# Mutating a nanobody against a putative pterin-4-alpha-carbinolamine dehydratase

Target, from Polyangiaceae (possibly one domain of the protein): MSKREQLSGDAIASFVGTHPGWERAGDALERVYPFPDYSAAVGFVMRVALAAERRDHHPDLLLSWGKVKVSWSTHDAGGITGLDTEMAALCDRLSAG

Starting nanobody (VHH): QVQLQESGGGLVQPGGSLRLSCAASGFTISSYIVGWVRQAPGEGREWVSAILWDSGITYYADSVKGRFTIARDNVKNTLYLLMDSLKSDDTAVYYCARLDISLTGGGGTKSYWGQGTQVTVSS

Predicted complex (target, then binder):
Amino acid sequence: MSKREQLSGDAIASFVGTHPGWERAGDALERVYPFPDYSAAVGFVMRVALAAERRDHHPDLLLSWGKVKVSWSTHDAGGITGLDTEMAALCDRLSAG
Amino acid sequence: QVQLQESGGGLVQPGGSLRLSCAASGFTISSYIVGWVRQAPGEGREWVSAILWDSGITYYADSVKGRFTIARDNVKNTLYLLMDSLKSDDTAVYYCARLDISLTGGGGTKSYWGQGTQVTVSS
Repeated sequence: MSKREQLSGDAIASFVGTHPGWERAGDALERVYPFPDYSAAVGFVMRVALAAERRDHHPDLLLSWGKVKVSWSTHDAGGITGLDTEMAALCDRLSAG
Repeated sequence: QVQLQESGGGLVQPGGSLRLSCAASGFTISSYIVGWVRQAPGEGREWVSAILWDSGITYYADSVKGRFTIARDNVKNTLYLLMDSLKSDDTAVYYCARLDISLTGGGGTKSYWGQGTQVTVSS
């Protein structure tokens, strides 16, 4: 089975416990990233969009002044998968750019 | 249908200048995030610059700040990238791109791309 199968609750809890800022919200992983201004927030959104395109797996993004909420879920699997945790970790790295 | 067509690439010496153009059809460019993405040989794609809807806000990658200028002509529905002080590291295929994002949640992202135009900075 691939990274697109639902993770156990224990696996999700482990991810959340080792990745500060991420939390489980129902069938999704969510994090809010702060930025100094709107332009920096958009830059992050654009970097996430490129990563999503490469993996053909797309987050829900809510862009506002100085922050971006990112939500990862796998609708086909009905919840959170290994791909979602991988993309969440990638977002942490992309937010530093 | 959405179409983006780039032109203006070419071979230029270091320190030189180029102006890229992107003719857009099937949508009004001022209603979307539109910009330029480049891909150097053997590397991933990188947003270079973008204009954000009809907001007046622009984005530039750190590597091009102060050297590149993005501009938009809403009458011609055309996006431009004015590239000055070009360096060998700027050598890449440059794509015009449109990015759709959900501002209210519940949607994903979607990108539209042109075919690209080659920029080569070489002595």

The site on the target combines a helical face, from Y38 to R54, with a neighboring strand, from H58 to L63. At the start, the binder's CDR2 covers target Y38 through M46, its framework rests on target M46 and L50, and its CDR3 spans helix and strand. Residues are numbered sequentially along each chain, not by an antibody scheme.

All structures and binding changes here are computed predictions, unconfirmed by experiment. Each mutant is made from, and compared with, the best design so far.

## T104->S

T104->S in CDR3 performs on a par with the start in silico and is not kept. Either side chain only grazes target L62, so the methyl group seems dispensable. Binder S111 and W113 gain hydrogen bonds to target E53, without evident benefit.

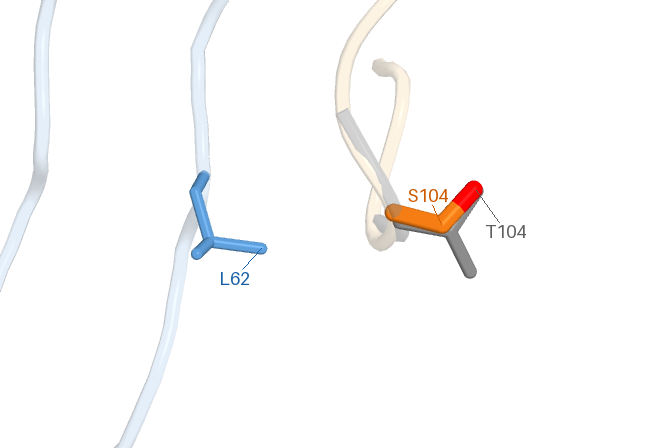
T104->S beside target L62, with the old side chain gray, the new one orange and the target blue. The close-ups each come from a single predicted structure, whose polar contacts are dashed; only those that persist from model to model count as bonds in the text.

## I33->V and I101->F

Combining I33->V in CDR1 with I101->F in CDR3 underperforms in silico, and both are dropped. Beforehand, binder I33 brushes target M46 and I101 rests on target V45. The mutant cannot be placed reliably, so contacts cannot show which mutation is responsible.

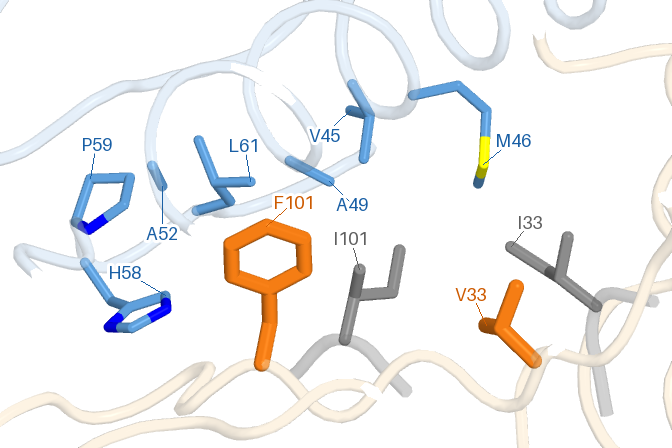
I101->F and I33->V with target V45, M46, A49 and L61.

## I101->L

With I101->L, the mutant matches the start in silico and is set aside. Leucine keeps target V45 and reaches L63, while binder T109 adds a backbone hydrogen bond to target P59. Binder L103 and T109 lose target L63 and A49 respectively, which may cancel the gains.

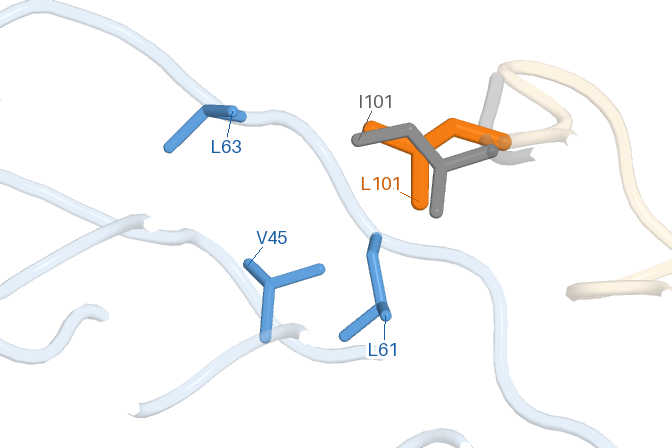
I101->L among target V45, L61 and L63.

## G106->S

G106->S in CDR3 makes no clear difference in silico, so glycine stays. Its backbone hydrogen bond to target D60 gives way to a glancing contact in the mutant, suggesting that this bond is not essential.

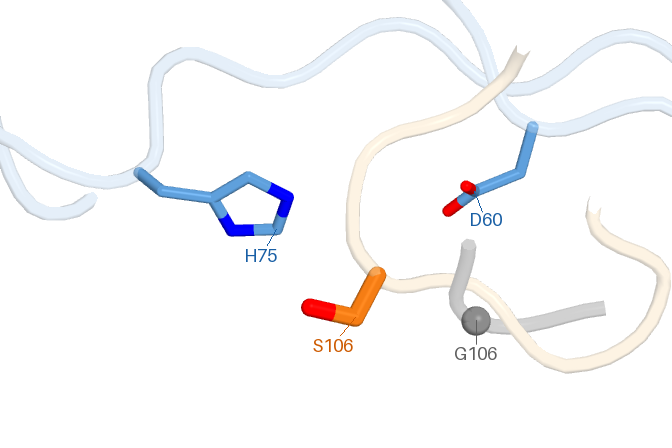
G106->S near target D60 and H75, with the old binder overlaid on the new pose.

## S111->T

The CDR3 mutant S111->T outperforms the start in silico and becomes the best design so far. Both residues only skim target E53, but binder W113 gains a hydrogen bond to it, and binder L103 leaves target L63. That bond also appears with the neutral T104->S, so it is a doubtful explanation. Threonine's branched side chain may instead steady the base of the loop.

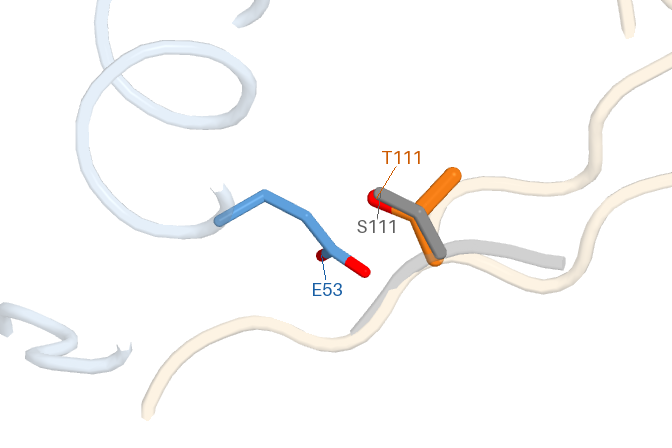
S111->T beside target E53.

## A50->W and G106->K

Together, A50->W in CDR2 and G106->K in CDR3 underperform badly in silico and are discarded. Binder A50 had sat against target M46, and the G106 backbone had bonded to target D60. The mutant has no dependable pose. Tryptophan may be too bulky beside the methionine, though lysine could share the blame.

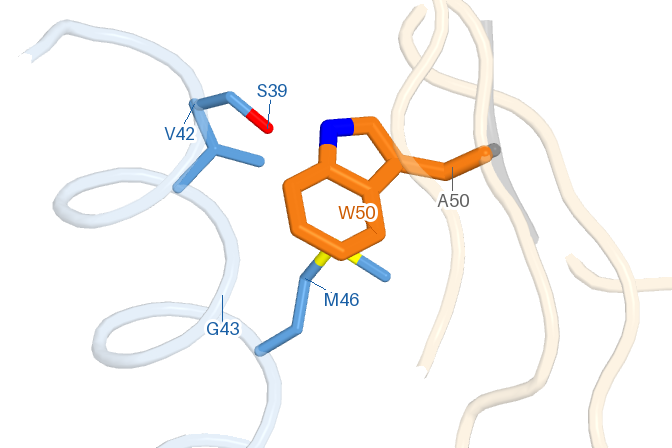
A50->W overlaid on the earlier pose, with target S39, V42, G43 and M46.

## A50->D and L99->H

Pairing A50->D with L99->H in CDR3 underperforms by a wide margin in silico, and neither is kept. Both original residues contact target M46, and L99 also meets target A49. The mutant's placement is uncertain, but burying polar groups against this nonpolar patch is plausibly costly.

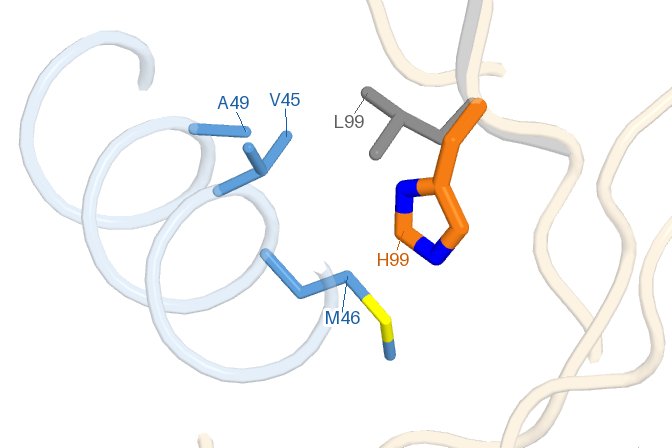
L99->H overlaid on the earlier pose, with target V45, M46 and A49.

## L99->I and S102->R

The CDR3 mutant carrying L99->I and S102->R underperforms in silico and is dropped. Binder L99 had covered target M46 and A49, while S102 lay at the fringe of target L61 and L62. Without a trustworthy new pose, either isoleucine's different branching or arginine's size and charge could be at fault.

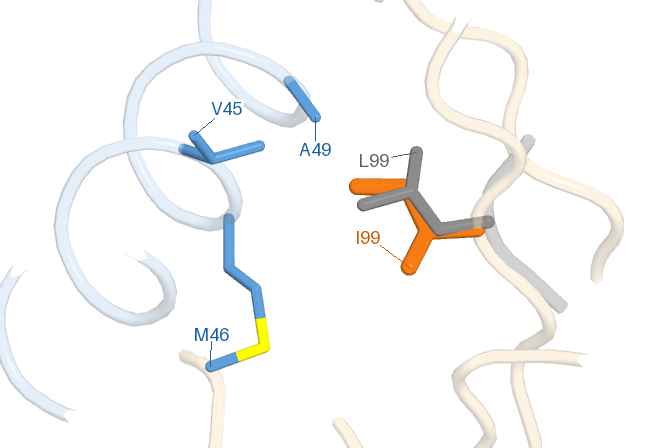
L99->I with target V45, M46 and A49.

## I29->F and S31->N

In CDR1, I29->F with S31->N underperforms in silico and is not retained. Neither position holds a stable target contact before or after, so the effect is presumably indirect. Binder T111 engages target E53 more closely, but binder W53, L99 and W113 lose target Y38, M46 and E53 respectively.

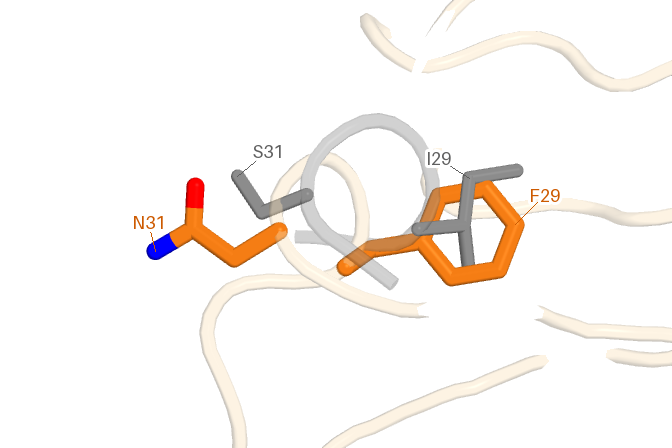
I29->F and S31->N, with no target residue near enough to draw.

## T104->S and T109->F

T104->S plus T109->F, both in CDR3, underperforms in silico, leaving the S111->T design in place. Position 104 still grazes target L62. Phenylalanine spreads over target A49, A52, H58, P59 and L61, but gives up threonine's two hydrogen bonds to H58. Since T104->S alone is neutral in the starting design, suspicion falls on position 109.

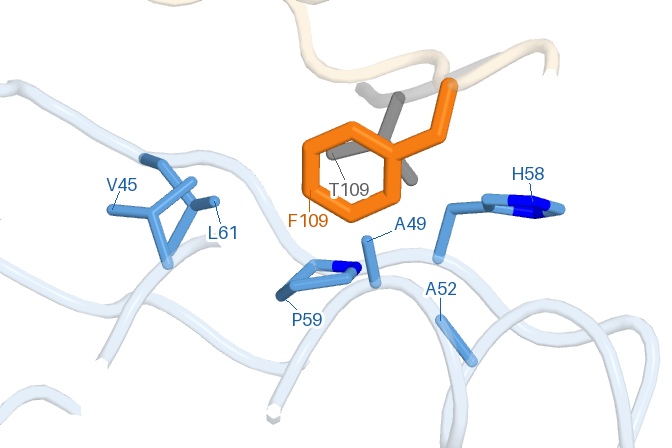
T109->F among target A49, A52, H58, P59 and L61.

## Y59->N and I101->L

Y59->N in CDR2, together with I101->L, outperforms the best design so far in silico, and both carry forward. Where tyrosine lay on target G43 and M46, asparagine contacts S39, V42 and G43, hydrogen bonding to the side chain and backbone of S39.

Binder L101 trades target V45 for L61, pairs with its backbone and keeps L63. Binder S102 and T109 add hydrogen bonds to target D60 and P59 respectively. I101->L alone is neutral in the starting design, so the gain may come from asparagine or from the combination.

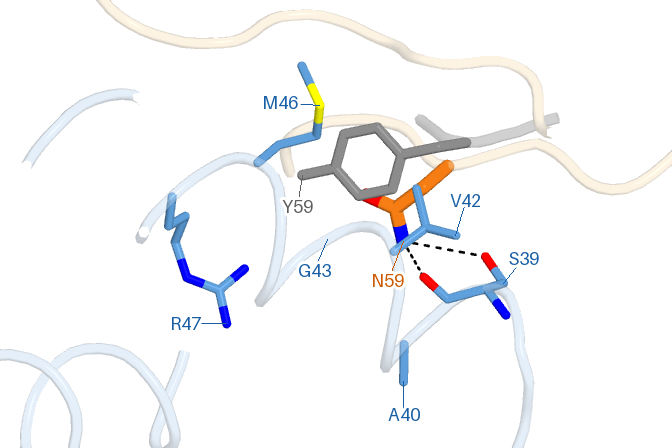
Y59->N with target S39, V42, G43 and M46.

## G108->I

G108->I in CDR3 underperforms severely in silico and is rejected. The glycine backbone hydrogen bonds to target D60, whereas the mutant finds no convincing pose. The loop probably needs glycine's small size or backbone freedom to lie along the strand.

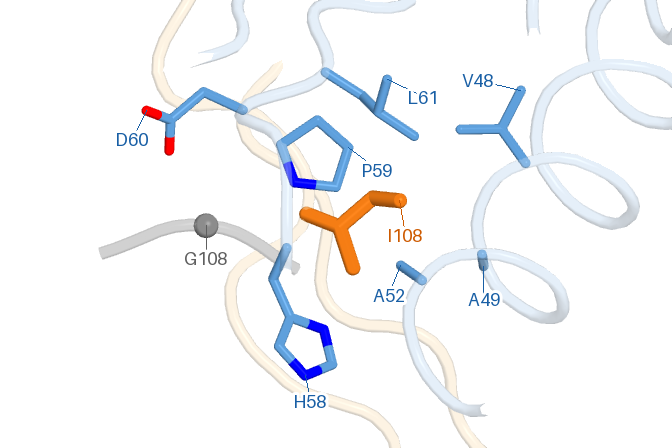
G108->I overlaid on the earlier pose, with target H58, P59, D60 and L61.

## S55->D

S55->D in CDR2 comes out about level in silico and is not adopted. Neither residue engages the target consistently, which may be why the charge is tolerated. Binder N59 loses target V42 at no apparent cost.

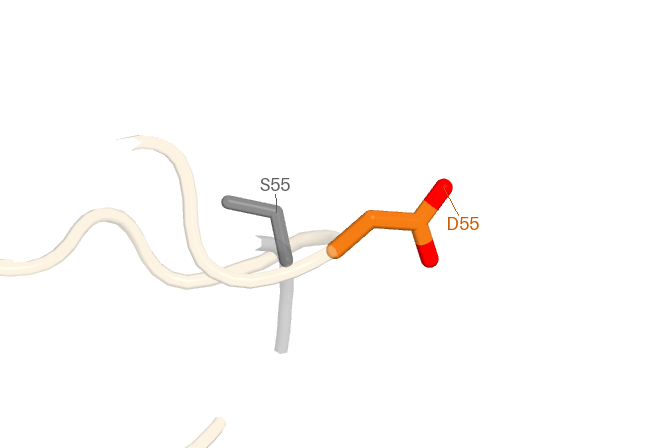
S55->D, with no target residue within drawing range.

## W53->L

The CDR2 mutation W53->L leaves performance essentially unchanged in silico, so tryptophan remains. Leucine gives up the ring's contact with target L63, and binder N59 again slips off target V42. Both contacts appear expendable here.

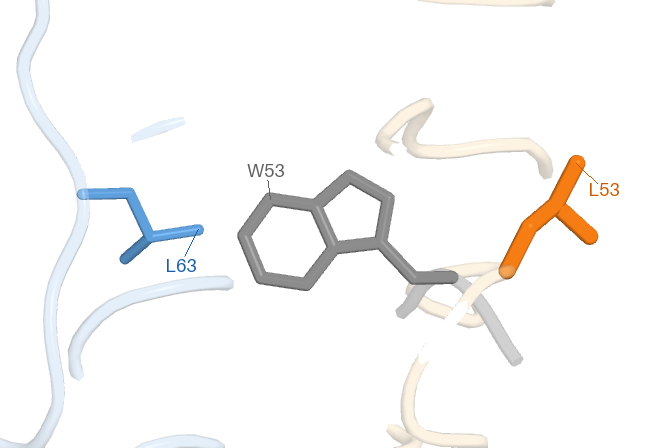
W53->L near target L63.

## T109->M

T109->M underperforms heavily in silico and is discarded. Methionine keeps the backbone bond to target P59 and touches A49, H58, P59 and L61, but both hydrogen bonds to H58 vanish. Among other shifts, binder L101 stops packing against target L61 and S102 loses its bond to target D60. Extra nonpolar contact seems a poor substitute for threonine's polar fit.

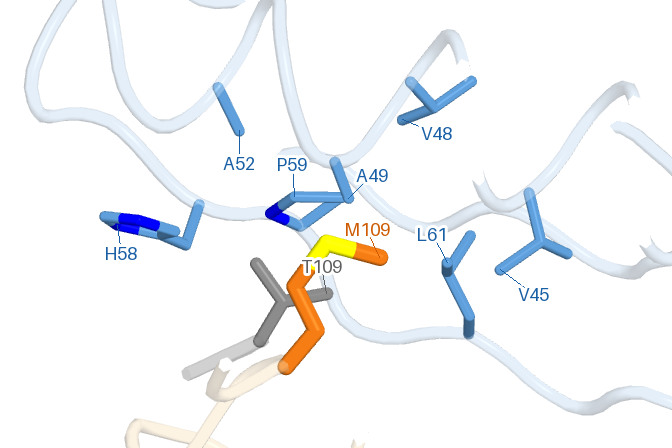
T109->M among target A49, H58, P59 and L61.

## N59->Y and T109->H

The reversion N59->Y, combined with T109->H, greatly underperforms in silico, and neither is kept. Tyrosine returns to target G43 and M46, forfeiting the S39 bonds. Histidine, though polar, loses threonine's bonds to target H58 and P59 and contacts only A49. With both sets of bonds gone at once, their costs cannot be separated.

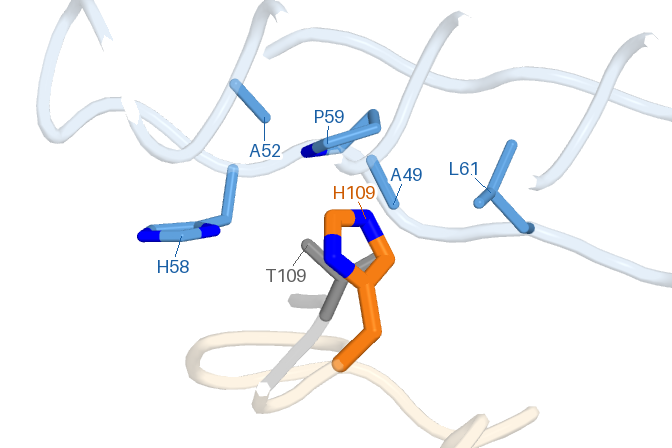
T109->H with target A49, H58, P59 and L61.

## L52->F

With L52->F in CDR2, the mutant underperforms sharply in silico, so leucine stays. Leucine bridges target Y38, V42 and L63, while phenylalanine reaches only the first two. Binder N59, L101 and T109 also lose packing, suggesting that the rigid ring disturbs the seating of both loops.

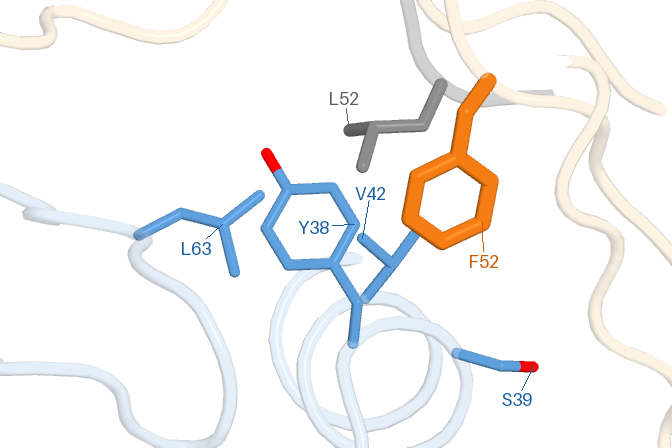
L52->F among target Y38, S39, V42 and L63.

## N59->S

N59->S outperforms the best design so far in silico and is kept. Serine retains the hydrogen bond to the target S39 backbone and the packing against S39 and V42, but drops G43 and the bond to the S39 side chain. Binder G106 gains a backbone bond to target H75, while binder W47 and I57 lose target L50 and S39 respectively. The smaller residue may let the binder settle better, though the contacts alone do not establish why.

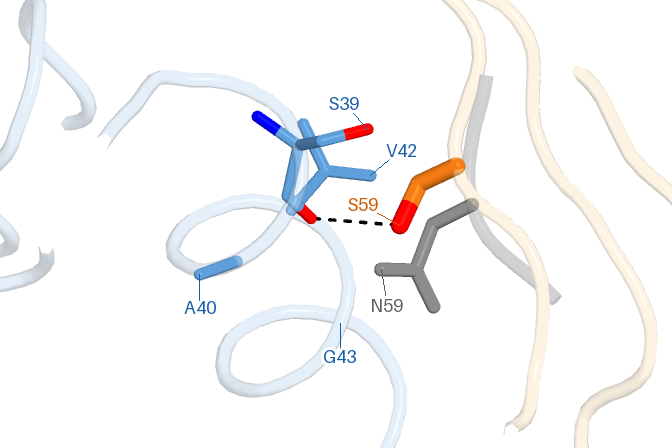
N59->S with target S39, A40, V42 and G43.

## S111->T, I101->L and Y59->S together

The best design overall carries these three mutations and far outperforms the start in silico, with a confidently predicted interface.

Final sequence: QVQLQESGGGLVQPGGSLRLSCAASGFTISSYIVGWVRQAPGEGREWVSAILWDSGITSYADSVKGRFTIARDNVKNTLYLLMDSLKSDDTAVYYCARLDLSLTGGGGTKTYWGQGTQVTVSS

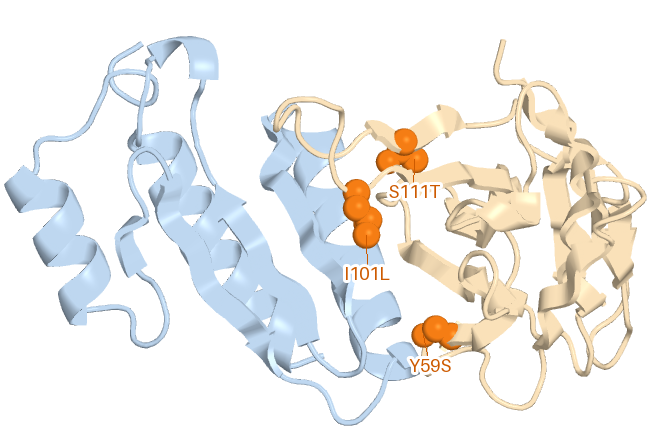
The final complex, with the target pale blue, the binder pale orange and side chains that differ from the start as orange spheres.

## What this target wants from a binder

Along the target strand, the predictions favor a closely hydrogen-bonded CDR3: binder L101 pairs with target L61, S102 and G108 bond to target D60, and T109 holds target H58 and P59. They favor keeping glycine at 108 and threonine at 109, where every larger replacement tried loses the H58 bonds.

On the helix, they favor a small polar residue at binder 59 beside target S39, leucine at 52 against target Y38 and V42, and threonine at 111 beside target E53. The target's nonpolar M46, A49 and L50 are covered by binder V37, W47, A50, L99 and W113.

The predictions argue against added bulk at binder 52, 108 and 109. They also caution against bulky or charged residues at 50 and against replacing L99, though that evidence comes only from double mutants. The single mutations tried at binder 53, 55, 104 and 106 are tolerated but bring no predicted gain in binding.